The starting design was an antibody Fv directed at a DUF2190 family protein from Sinirhodobacter populi.

Target: MKNYLYSGDSLYLPVDFDAKAGDVVVAGKLVGVASADATAGDRVVLVTRGVFWINKTANDVFAIGDAVYWNATTKRATATATGNALIGVATEPAVASASVIQVKVG

Starting design: VH: QVQLVQSGAEVKKPGASVKVSCKASGYTFTDYLIHWVRQAPGQGLEWMGWINAYNGETNYTQMFQGRVTMTRDTSISTAYMEVSRLRSDDTAVYYCARATSGKGSGATFAVWGKGTTVTVSS VL: QSALTQPPSASGSPGQSVTISCTGTSSDVGDIAAVSWYQQHPGKAPKLMIYEDSKRPSGVPDRFSGSKSGNTASLTVSGLQAEDEADYYCSSIASDDNYVFGGGTKLTVL

Predicted complex (target, then binder):
């Protein structure tokens, strides 16, 4: 293929906040996980495909295959679509008391 | 059937502490949070906080920071809520509640205890 | 000074419809999160009537309906019956993952 650049599983993009390794980063419809710490305005490698443990909104319940959204204010995965970006799908159930959820990004 | 059974009414003097229990049955206790909500006579519902029954993590509303302690005993499926340095305006019915079971946002209080009346008088 | 404002009272005659509003009063309830509604009779614990804005739990009559537009949620009770006389509370998640109740609305059946 003459138009292949690279796999896109990782992207080197600027962040607009102080990010830590493991942070979810949303840029429009683009979703990734920061591979390292970065200061606002710097570039960081975002992993755009994989399964990640992401902090879960308390009391939210997920089944395998449920849509997972990102609350950028609380920095937690949520089942609530309104006002929150879609970041992937759940790959494991999460009960209300679970503190993390497994999310397939990409 | 899912139930939350609360301890009986309490009468306390100002400055004392009260500890209310909430025994869960009919579901996996450690899968859920237990919320606490109070209601002063003739007043509305006031959310106090929650406890994670699995790991014991708590979240208290700012009004109760430093005066409220929520705990649980997973061996008997029981949550506890303690208010210290009681004042007369802590007189209220105290409820425990659990969210609905199922998928999606579980931020609803579908199961309630019957309430525990705490009276603070000198 | 709930973040959710409800009218203190509402009334209707048997068979009529009554709508109770629940409006955010701060930026943390601007595009408000999912709203639930509770009915409370005197001396009883609250009962969940509506969750996720408009869903009814099993056993709640379909004459109870909920809706939400912008920062205002509404509970509508159609075919009003004497037993609907109670206090009604809305609830939502505040922006800091705390829960909030509205101040309550006393519904009177005339």
């Amino acid at each position: 293929m003459k138009n292949y650049l690279y796999s896109g599983d990782s992207l080197y993009l600027p962040v607009d906040f102080d990010a830590k390794a493991g942070d979810v980063v949303v840029a429009g419809k683009l979703v990734g996980v920061a591979s390292a710490d970065a200061t606002a305005g710097d570039r960081v490698v975002l992993v755009t495909r994989g399964v990640f443990w992401i902090n879960k909104t308390a009391n939210d319940v997920f089944a395998i295959g449920d849509a997972v959204y990102w609350n950028a204010t609380t920095k937690r995965a949520t089942a609530t679509a309104t006002g929150n970006a879609l970041i992937g799908v759940a790959t494991e159930p999460a009960v209300a008391s679970a503190s993390v959820i497994q999310v397939k990004v990409g | 059937q899912v139930q939350l059974v609360q301890s009986g009414a309490e009468v306390k003097k100002p400055g004392a502490s009260v500890k209310v229990s909430c025994k869960a049955s009919g579901y996996t206790f450690t899968d859920y949070l237990i919320h606490w909500v109070r209601q002063a006579p003739g007043q509305g519902l006031e959310w106090m906080g929650w406890i994670n029954a699995y790991n014991g993590e708590t979240n208290y509303t700012q009004m109760f920071q430093g005066r409220v302690t929520m705990t649980r005993d997973t061996s008997i499926s029981t949550a506890y809520m303690e208010v210290s340095r009681l004042r007369s305006d802590d007189t209220a019915v105290y409820y425990c509640a659990r969210a609905t079971s199922g998928k999606g946002s579980g931020a609803t209080f579908a199961v309630w205890g019957k309430g525990t009346t705490v009276t603070v008088s000198s | 000074q709930s973040a959710l404002t409800q009218p203190p009272s509402a009334s209707g005659s048997p068979g009529q419809s009554v709508t109770i509003s629940c409006t955010g009063t701060s930026s943390d309830v601007g595009d408000i999160a999912a709203v639930s509604w509770y009915q409370q009779h005197p001396g009883k614990a609250p009962k969940l009537m509506i969750y996720e804005d408009s869903k009814r739990p099993s056993g709640v009559p379909d004459r109870f309906s909920g809706s939400k537009s912008g920062n205002t949620a509404s509970l509508t009770v159609s075919g009003l019956q004497a037993e609907d006389e109670a206090d009604y509370y809305c609830s939502s998640i505040a922006s800091d993952d705390n829960y909030v109740f509205g101040g309550g609305t006393k519904l009177t059946v005339l």

Numbering runs sequentially along each chain. H: and L: mark the heavy and light chains, and unprefixed residues belong to the target. The Fv sat mainly on target loops, with CDR-H1 and CDR-H2 around Ser97, CDR-H3 along Asn59 to Ala63, and CDR-L3 against Thr74 and Arg76. All structures and binding outcomes here were computed, not measured.

Step 1 made H:T100G and H:K103H in CDR-H3. H:Thr100 had no stable contact, while H:Lys103 rested against Ala63. The pair was expected to strengthen the complex and was kept. H:Gly100 made no lasting contact, but H:His103 lay against Val61, Phe62, Ala63 and Asp66, hydrogen-bonding to Asp66. Its ring may have suited this mixed polar and nonpolar patch.

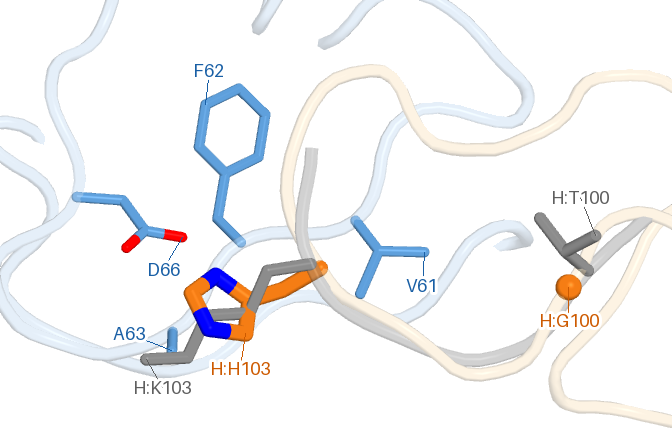
H:K103H and H:T100G near Val61, Phe62, Ala63 and Asp66, with old side chains gray, new ones orange and target residues blue. Here and below, any dashes link polar atoms that lie close in one sampled model; the text goes by what most predictions agree on, which may be fewer bonds.

Step 2 tried H:L33I and L:A34F. H:Leu33 contacted Ala58, Asn59 and Ser97, and L:Ala34 grazed Thr80. Swapping these in left a far weaker predicted binder, and both were dropped. No reliable pose emerged, so crowding by the branched isoleucine or bulky phenylalanine remained a guess.

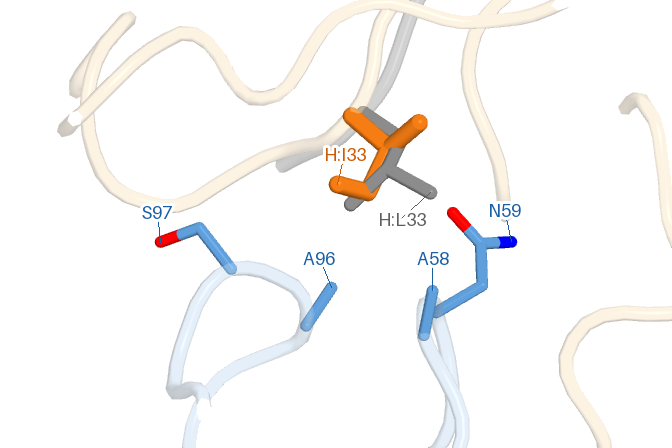
H:L33I near Ala58, Asn59, Ala96 and Ser97.

Step 3 combined H:A99T, H:T108S and L:D97Q. H:Ala99 brushed Asn59, H:Thr108 had no regular partner, and L:Asp97 leaned on Thr74. Predicted binding went up, and all three joined the parent sequence. H:Thr99 hydrogen-bonded to Asn59, L:Gln97 stayed on Thr74, and H:Ser108 remained free. H:Tyr32 gained Ala96, while H:His103 traded Val61 and Ala63 for a hydrogen bond to the Ala67 backbone. Giving the Asn59 amide a hydroxyl partner plausibly helped.

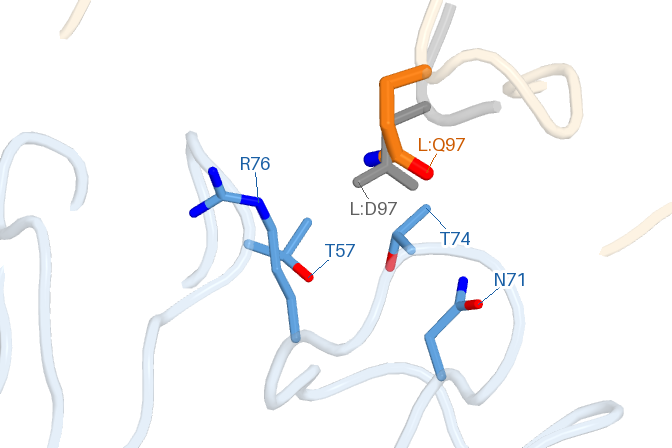
L:D97Q near Thr57, Asn71, Thr74 and Arg76.

Step 4 introduced H:S101P, L:D31N and L:S95A. H:Ser101 skimmed Val61, L:Asp31 had no stable contact, and L:Ser95 skimmed Thr74. Predicted affinity was essentially unaltered, and the parent sequence stood. H:Pro101 brushed Val61, L:Asn31 Thr82, and L:Ala95 Asn71, Thr73 and Thr74, all probably too lightly to matter.

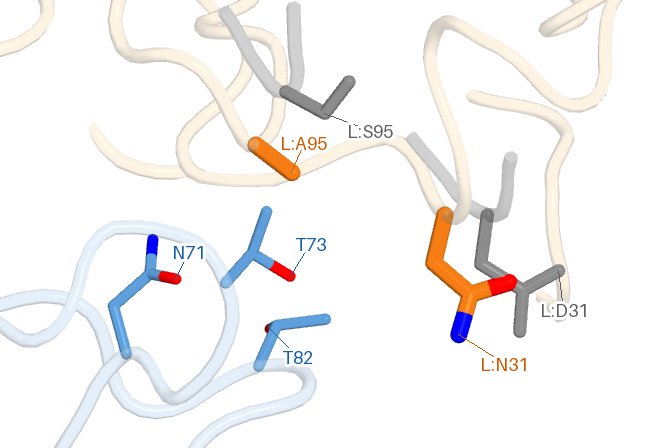
L:S95A and L:D31N near Asn71, Thr73 and Thr82.

Step 5 paired H:T99V with H:G106D. H:Thr99 hydrogen-bonded to Asn59, and H:Gly106 grazed Asn59 and Asp60. With these present, modelled binding appeared greatly diminished, and neither was kept. H:Val99 still touched Asn59 but lacked a hydroxyl to bond with it. H:Asp106 only brushed Asn59, and its charge may have been unwelcome near Asp60.

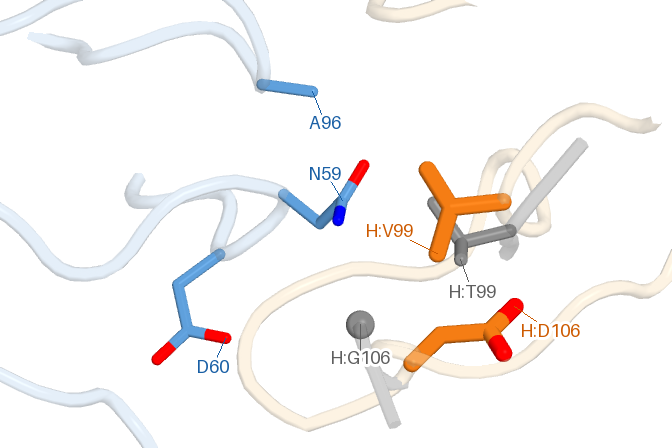
H:T99V and H:G106D near Asn59, Asp60 and Ala96.

Step 6 made H:N52Q, H:Y54R and H:G106L. H:Asn52 hydrogen-bonded to the Ser97 backbone, H:Tyr54 brushed Ser97, and H:Gly106 lay beside Asn59 and Asp60. This variant was predicted to bind far worse and was discarded. Its placement was uncertain, though the longer glutamine could have overshot the backbone, or leucine crowded the loop.

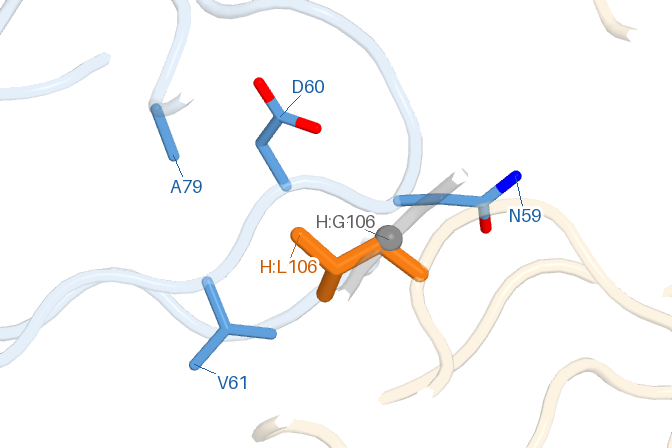
H:G106L near Asn59, Asp60, Val61 and Ala79.

Step 7 combined H:S101P, H:G102Q and H:A107G. H:Ser101 and H:Gly102 skimmed Val61, and H:Ala107 had no lasting contact. The set was expected to strengthen the complex and entered the parent sequence. Contacts were unchanged and offered no explanation. Redistributing proline and glycine may have favored the bound shape of CDR-H3.

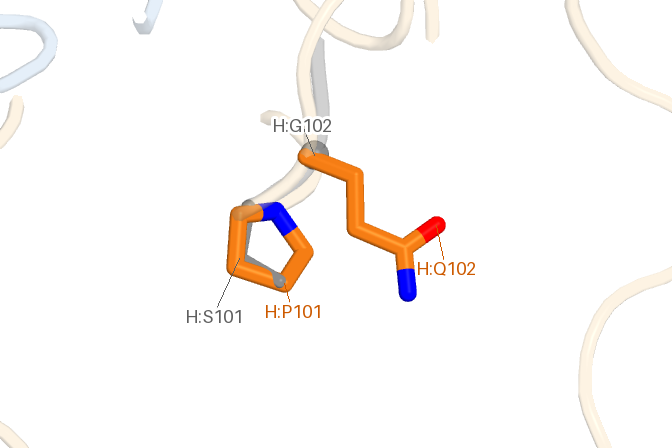
H:S101P and H:G102Q, with no target residue close enough to draw.

Step 8 tried H:Y32F, H:H103D and H:G106P. H:Tyr32 rested on Ala96, H:His103 on Phe62, Asp66, Ala67 and Ala79, and H:Gly106 grazed Asn59 and Asp60. The swaps left a much weaker predicted binder and were dropped. H:Pro106 reached Val61, but H:Phe32 only brushed Ala96 and Ser97. H:Asp103 lost the whole patch, perhaps repelled by Asp66.

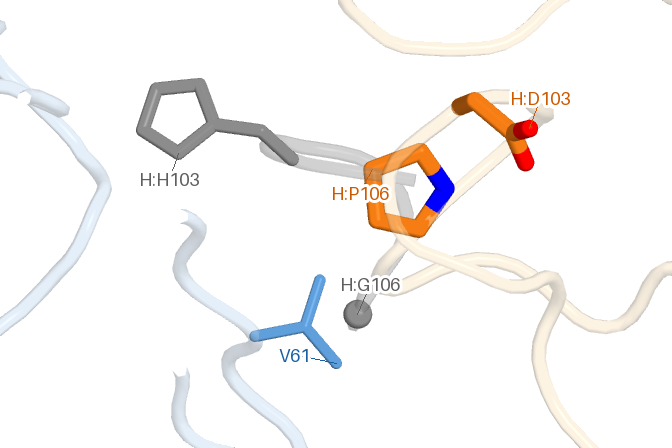
H:H103D and H:G106P near Val61, with the old binder laid onto the new pose.

Step 9 introduced H:N52T, H:G104L and H:G106A. H:Asn52 bonded to the Ser97 backbone, H:Gly104 skimmed Ala79, and H:Gly106 skimmed Asn59 and Asp60. Computed binding went down sharply, so the parent sequence stood. No dependable pose was found. Threonine may have fallen short of Ser97, or the added bulk distorted CDR-H3.

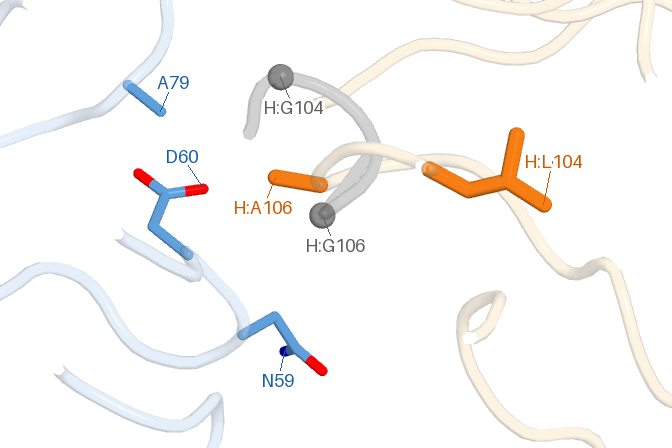
H:G106A and H:G104L near Asn59, Asp60 and Ala79, with the variant laid onto the earlier design's pose.

Step 10 made H:Y32T, H:H103K and L:E52D. H:Tyr32 contacted Ala96, H:His103 covered its patch around Asp66, and L:Glu52 grazed Ala79. Predicted affinity was compromised, and none was kept. H:Thr32 touched Ala96 and Ser97 only lightly, L:Asp52 lost contact, and H:Lys103 held only Asp66. Complementary charge apparently did not replace the ring's broader fit.

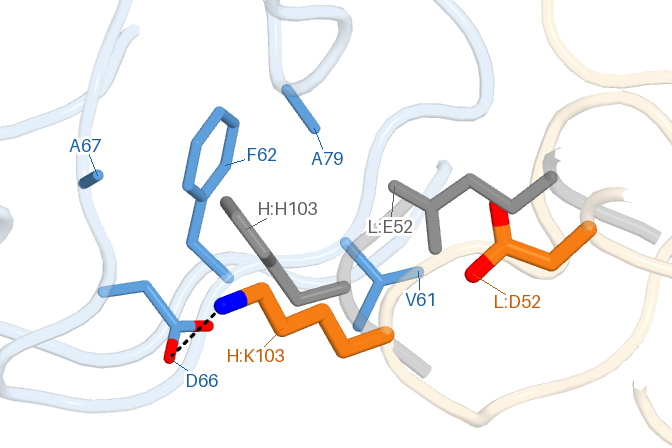
H:H103K and L:E52D near Val61, Phe62, Asp66, Ala67 and Ala79.

Step 11 paired H:D31V with L:I32N. H:Asp31 lay against Val95 and made backbone hydrogen bonds with Ala96 and Ser97, while L:Ile32 brushed Thr82. Modelled binding appeared strongly diminished, and both were dropped. Yet H:Val31 kept those interactions, and L:Asn32 added hydrogen bonds to Asn71, Gly83 and Asn84. The contacts did not explain the loss.

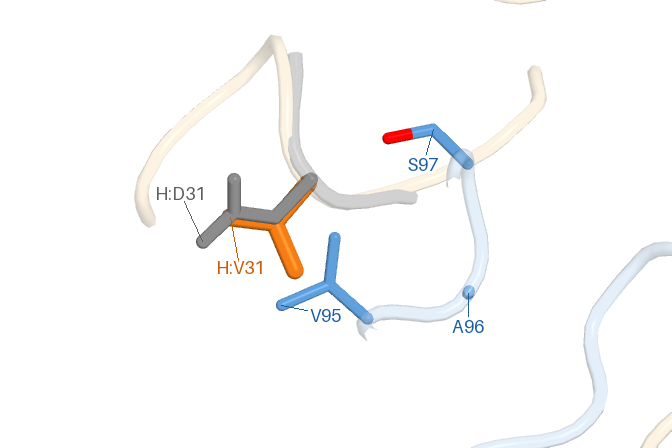
H:D31V near Val95, Ala96 and Ser97.

Step 12 combined H:L33S, H:G100P and L:I32L. H:Leu33 sat against Asn59 and Ser97, H:Gly100 grazed Val61, and L:Ile32 grazed Thr82. This variant was predicted to bind much worse and was set aside. H:Ser33 scarcely reached its partners, H:Pro100 still grazed Val61, and L:Leu32 lost contact. The pose shifted, breaking the hydrogen bonds of H:Thr99 and H:His103, possibly because leucine's support was gone or proline reshaped the loop.

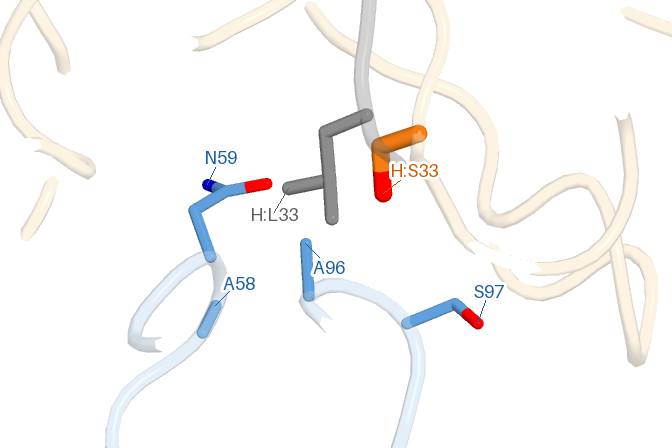
H:L33S near Ala58, Asn59, Ala96 and Ser97.

Step 13 tried H:D31H, H:N52S and L:A34L. H:Asp31 bound along Val95 to Ser97, H:Asn52 bonded to the Ser97 backbone, and L:Ala34 skimmed Thr80. These were expected to weaken the complex greatly and were not kept. H:His31 preserved its contacts, but L:Leu34 had none and H:Ser52 lost the hydrogen bond, probably being too short. H:His103 also let go of the Ala67 backbone, and new CDR-H3 bonds evidently did not compensate.

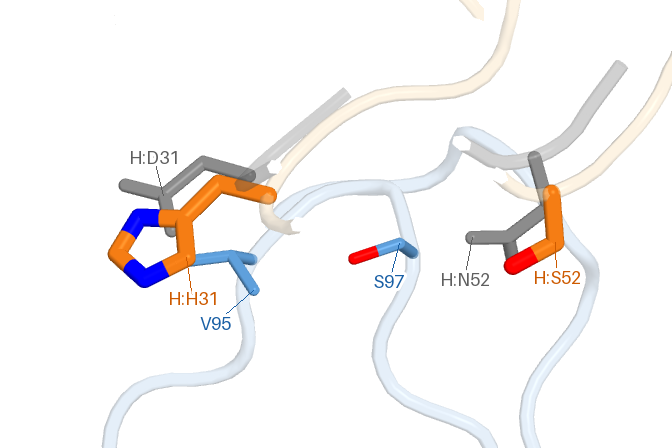
H:D31H and H:N52S near Val95 and Ser97.

Step 14 introduced H:Y32N, H:Y54R and L:A33P. H:Tyr32 rested on Ala96, H:Tyr54 brushed Ser97, and L:Ala33 brushed Thr80 and Thr82. The swaps left a far weaker predicted binder and were discarded. Without a credible pose the cause was unclear, though removing both rings near Ala96 and Ser97 may have contributed.

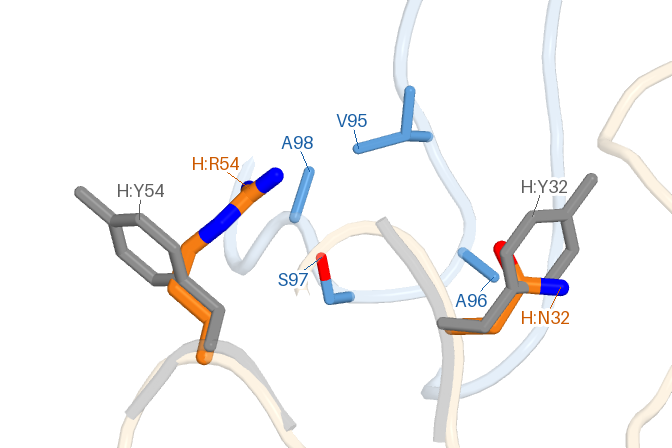
H:Y32N and H:Y54R near Val95 to Ala98, with the variant laid onto the earlier design's pose.

Step 15 made H:G106S and L:A34S. H:Gly106 grazed Asn59 and Asp60, and L:Ala34 grazed Thr80. Predicted binding stayed about the same, and the parent sequence was retained. H:Ser106 made a backbone hydrogen bond to Asn59 and met Asp60 and Val61, while L:Ser34 still grazed Thr80. Both serines seemed to fit, with gains perhaps offset as H:Tyr32 left Ala96 and L:Gln97 left Thr74.

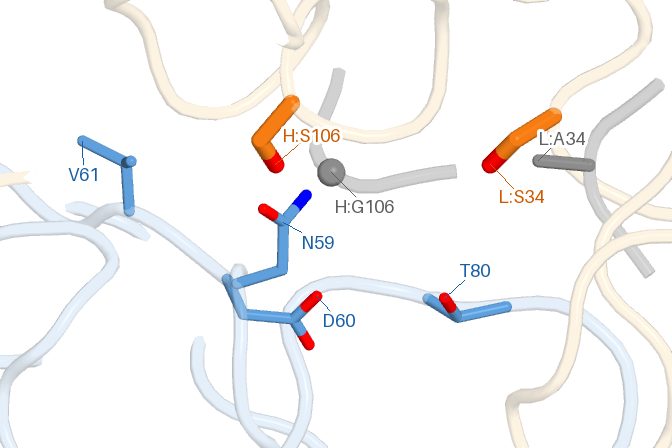
H:G106S and L:A34S near Asn59, Asp60, Val61 and Thr80.

Step 16 combined H:L33I, H:T99Q and H:Q102W. H:Leu33 contacted Asn59 and Ser97, H:Thr99 bonded to Asn59, and H:Gln102 skimmed Val61. Predicted affinity was severely compromised, and all were dropped. No trustworthy pose resulted. Reshaping two neighbors of Asn59 may have spoiled its fit, though tryptophan's bulk was also suspect.

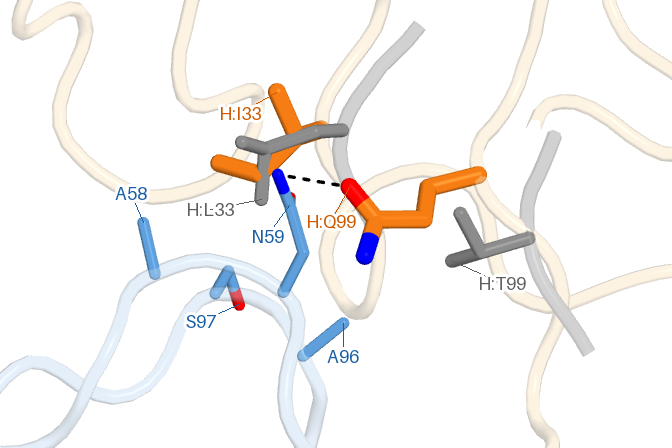
H:L33I and H:T99Q near Ala58, Asn59, Ala96 and Ser97.

Step 17 paired H:Y32Q with H:Y54N. H:Tyr32 lay on Ala96, and H:Tyr54 brushed Ser97. Modelled binding appeared diminished, and neither was kept. H:Gln32 only skimmed Ala96 and Ser97, H:Asn54 still brushed Ser97, and H:His103 lost Ala79 and its Ala67 bond. The amides probably supported this loop less well than the tyrosines.

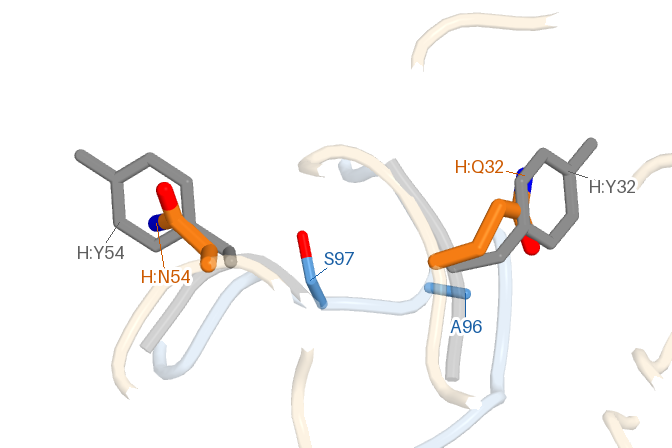
H:Y32Q and H:Y54N near Ala96 and Ser97.

The best design came from step 7 and carried H:A99T, H:T100G, H:S101P, H:G102Q, H:K103H, H:A107G, H:T108S and L:D97Q. It was predicted to bind far better than the start, with a confidently modelled interface.

Final design: VH: QVQLVQSGAEVKKPGASVKVSCKASGYTFTDYLIHWVRQAPGQGLEWMGWINAYNGETNYTQMFQGRVTMTRDTSISTAYMEVSRLRSDDTAVYYCARTGPQHGSGGSFAVWGKGTTVTVSS VL: QSALTQPPSASGSPGQSVTISCTGTSSDVGDIAAVSWYQQHPGKAPKLMIYEDSKRPSGVPDRFSGSKSGNTASLTVSGLQAEDEADYYCSSIASDQNYVFGGGTKLTVL

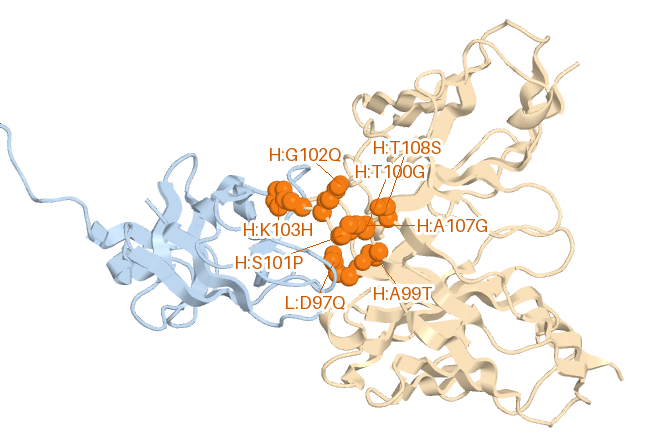
The whole final complex, with the target pale blue, the binder pale orange and side chains that differ from the start as orange spheres.

Changes always came in groups, so single-position preferences remain inferences. The predictions favored surrounding Asn59 with hydrogen-bond partners, namely a short hydroxyl side chain at H:Thr99 alongside H:His35 and L:Tyr99, with H:Leu33 against it and H:Trp50 on neighboring Ala58. Along Val95 to Ser97, they favored backbone bonds from H:Thr30 and H:Asp31, the ring of H:Tyr32, and an amide of asparagine's length at H:Asn52. The patch formed by Phe62, Asp66, Ala67 and Ala79 suited H:His103, a ring that can also hydrogen-bond, over lysine or aspartate. L:Gln97 added contact with Thr74.

The predictions argued against replacing H:Asp31, H:Tyr32, H:Leu33, H:Asn52 or H:Tyr54, even conservatively, and against bulk at L:Ala34. In place of H:Gly106, only serine appeared in a variant that held its predicted binding. Extra hydrogen bonds alone were no assurance of a better prediction.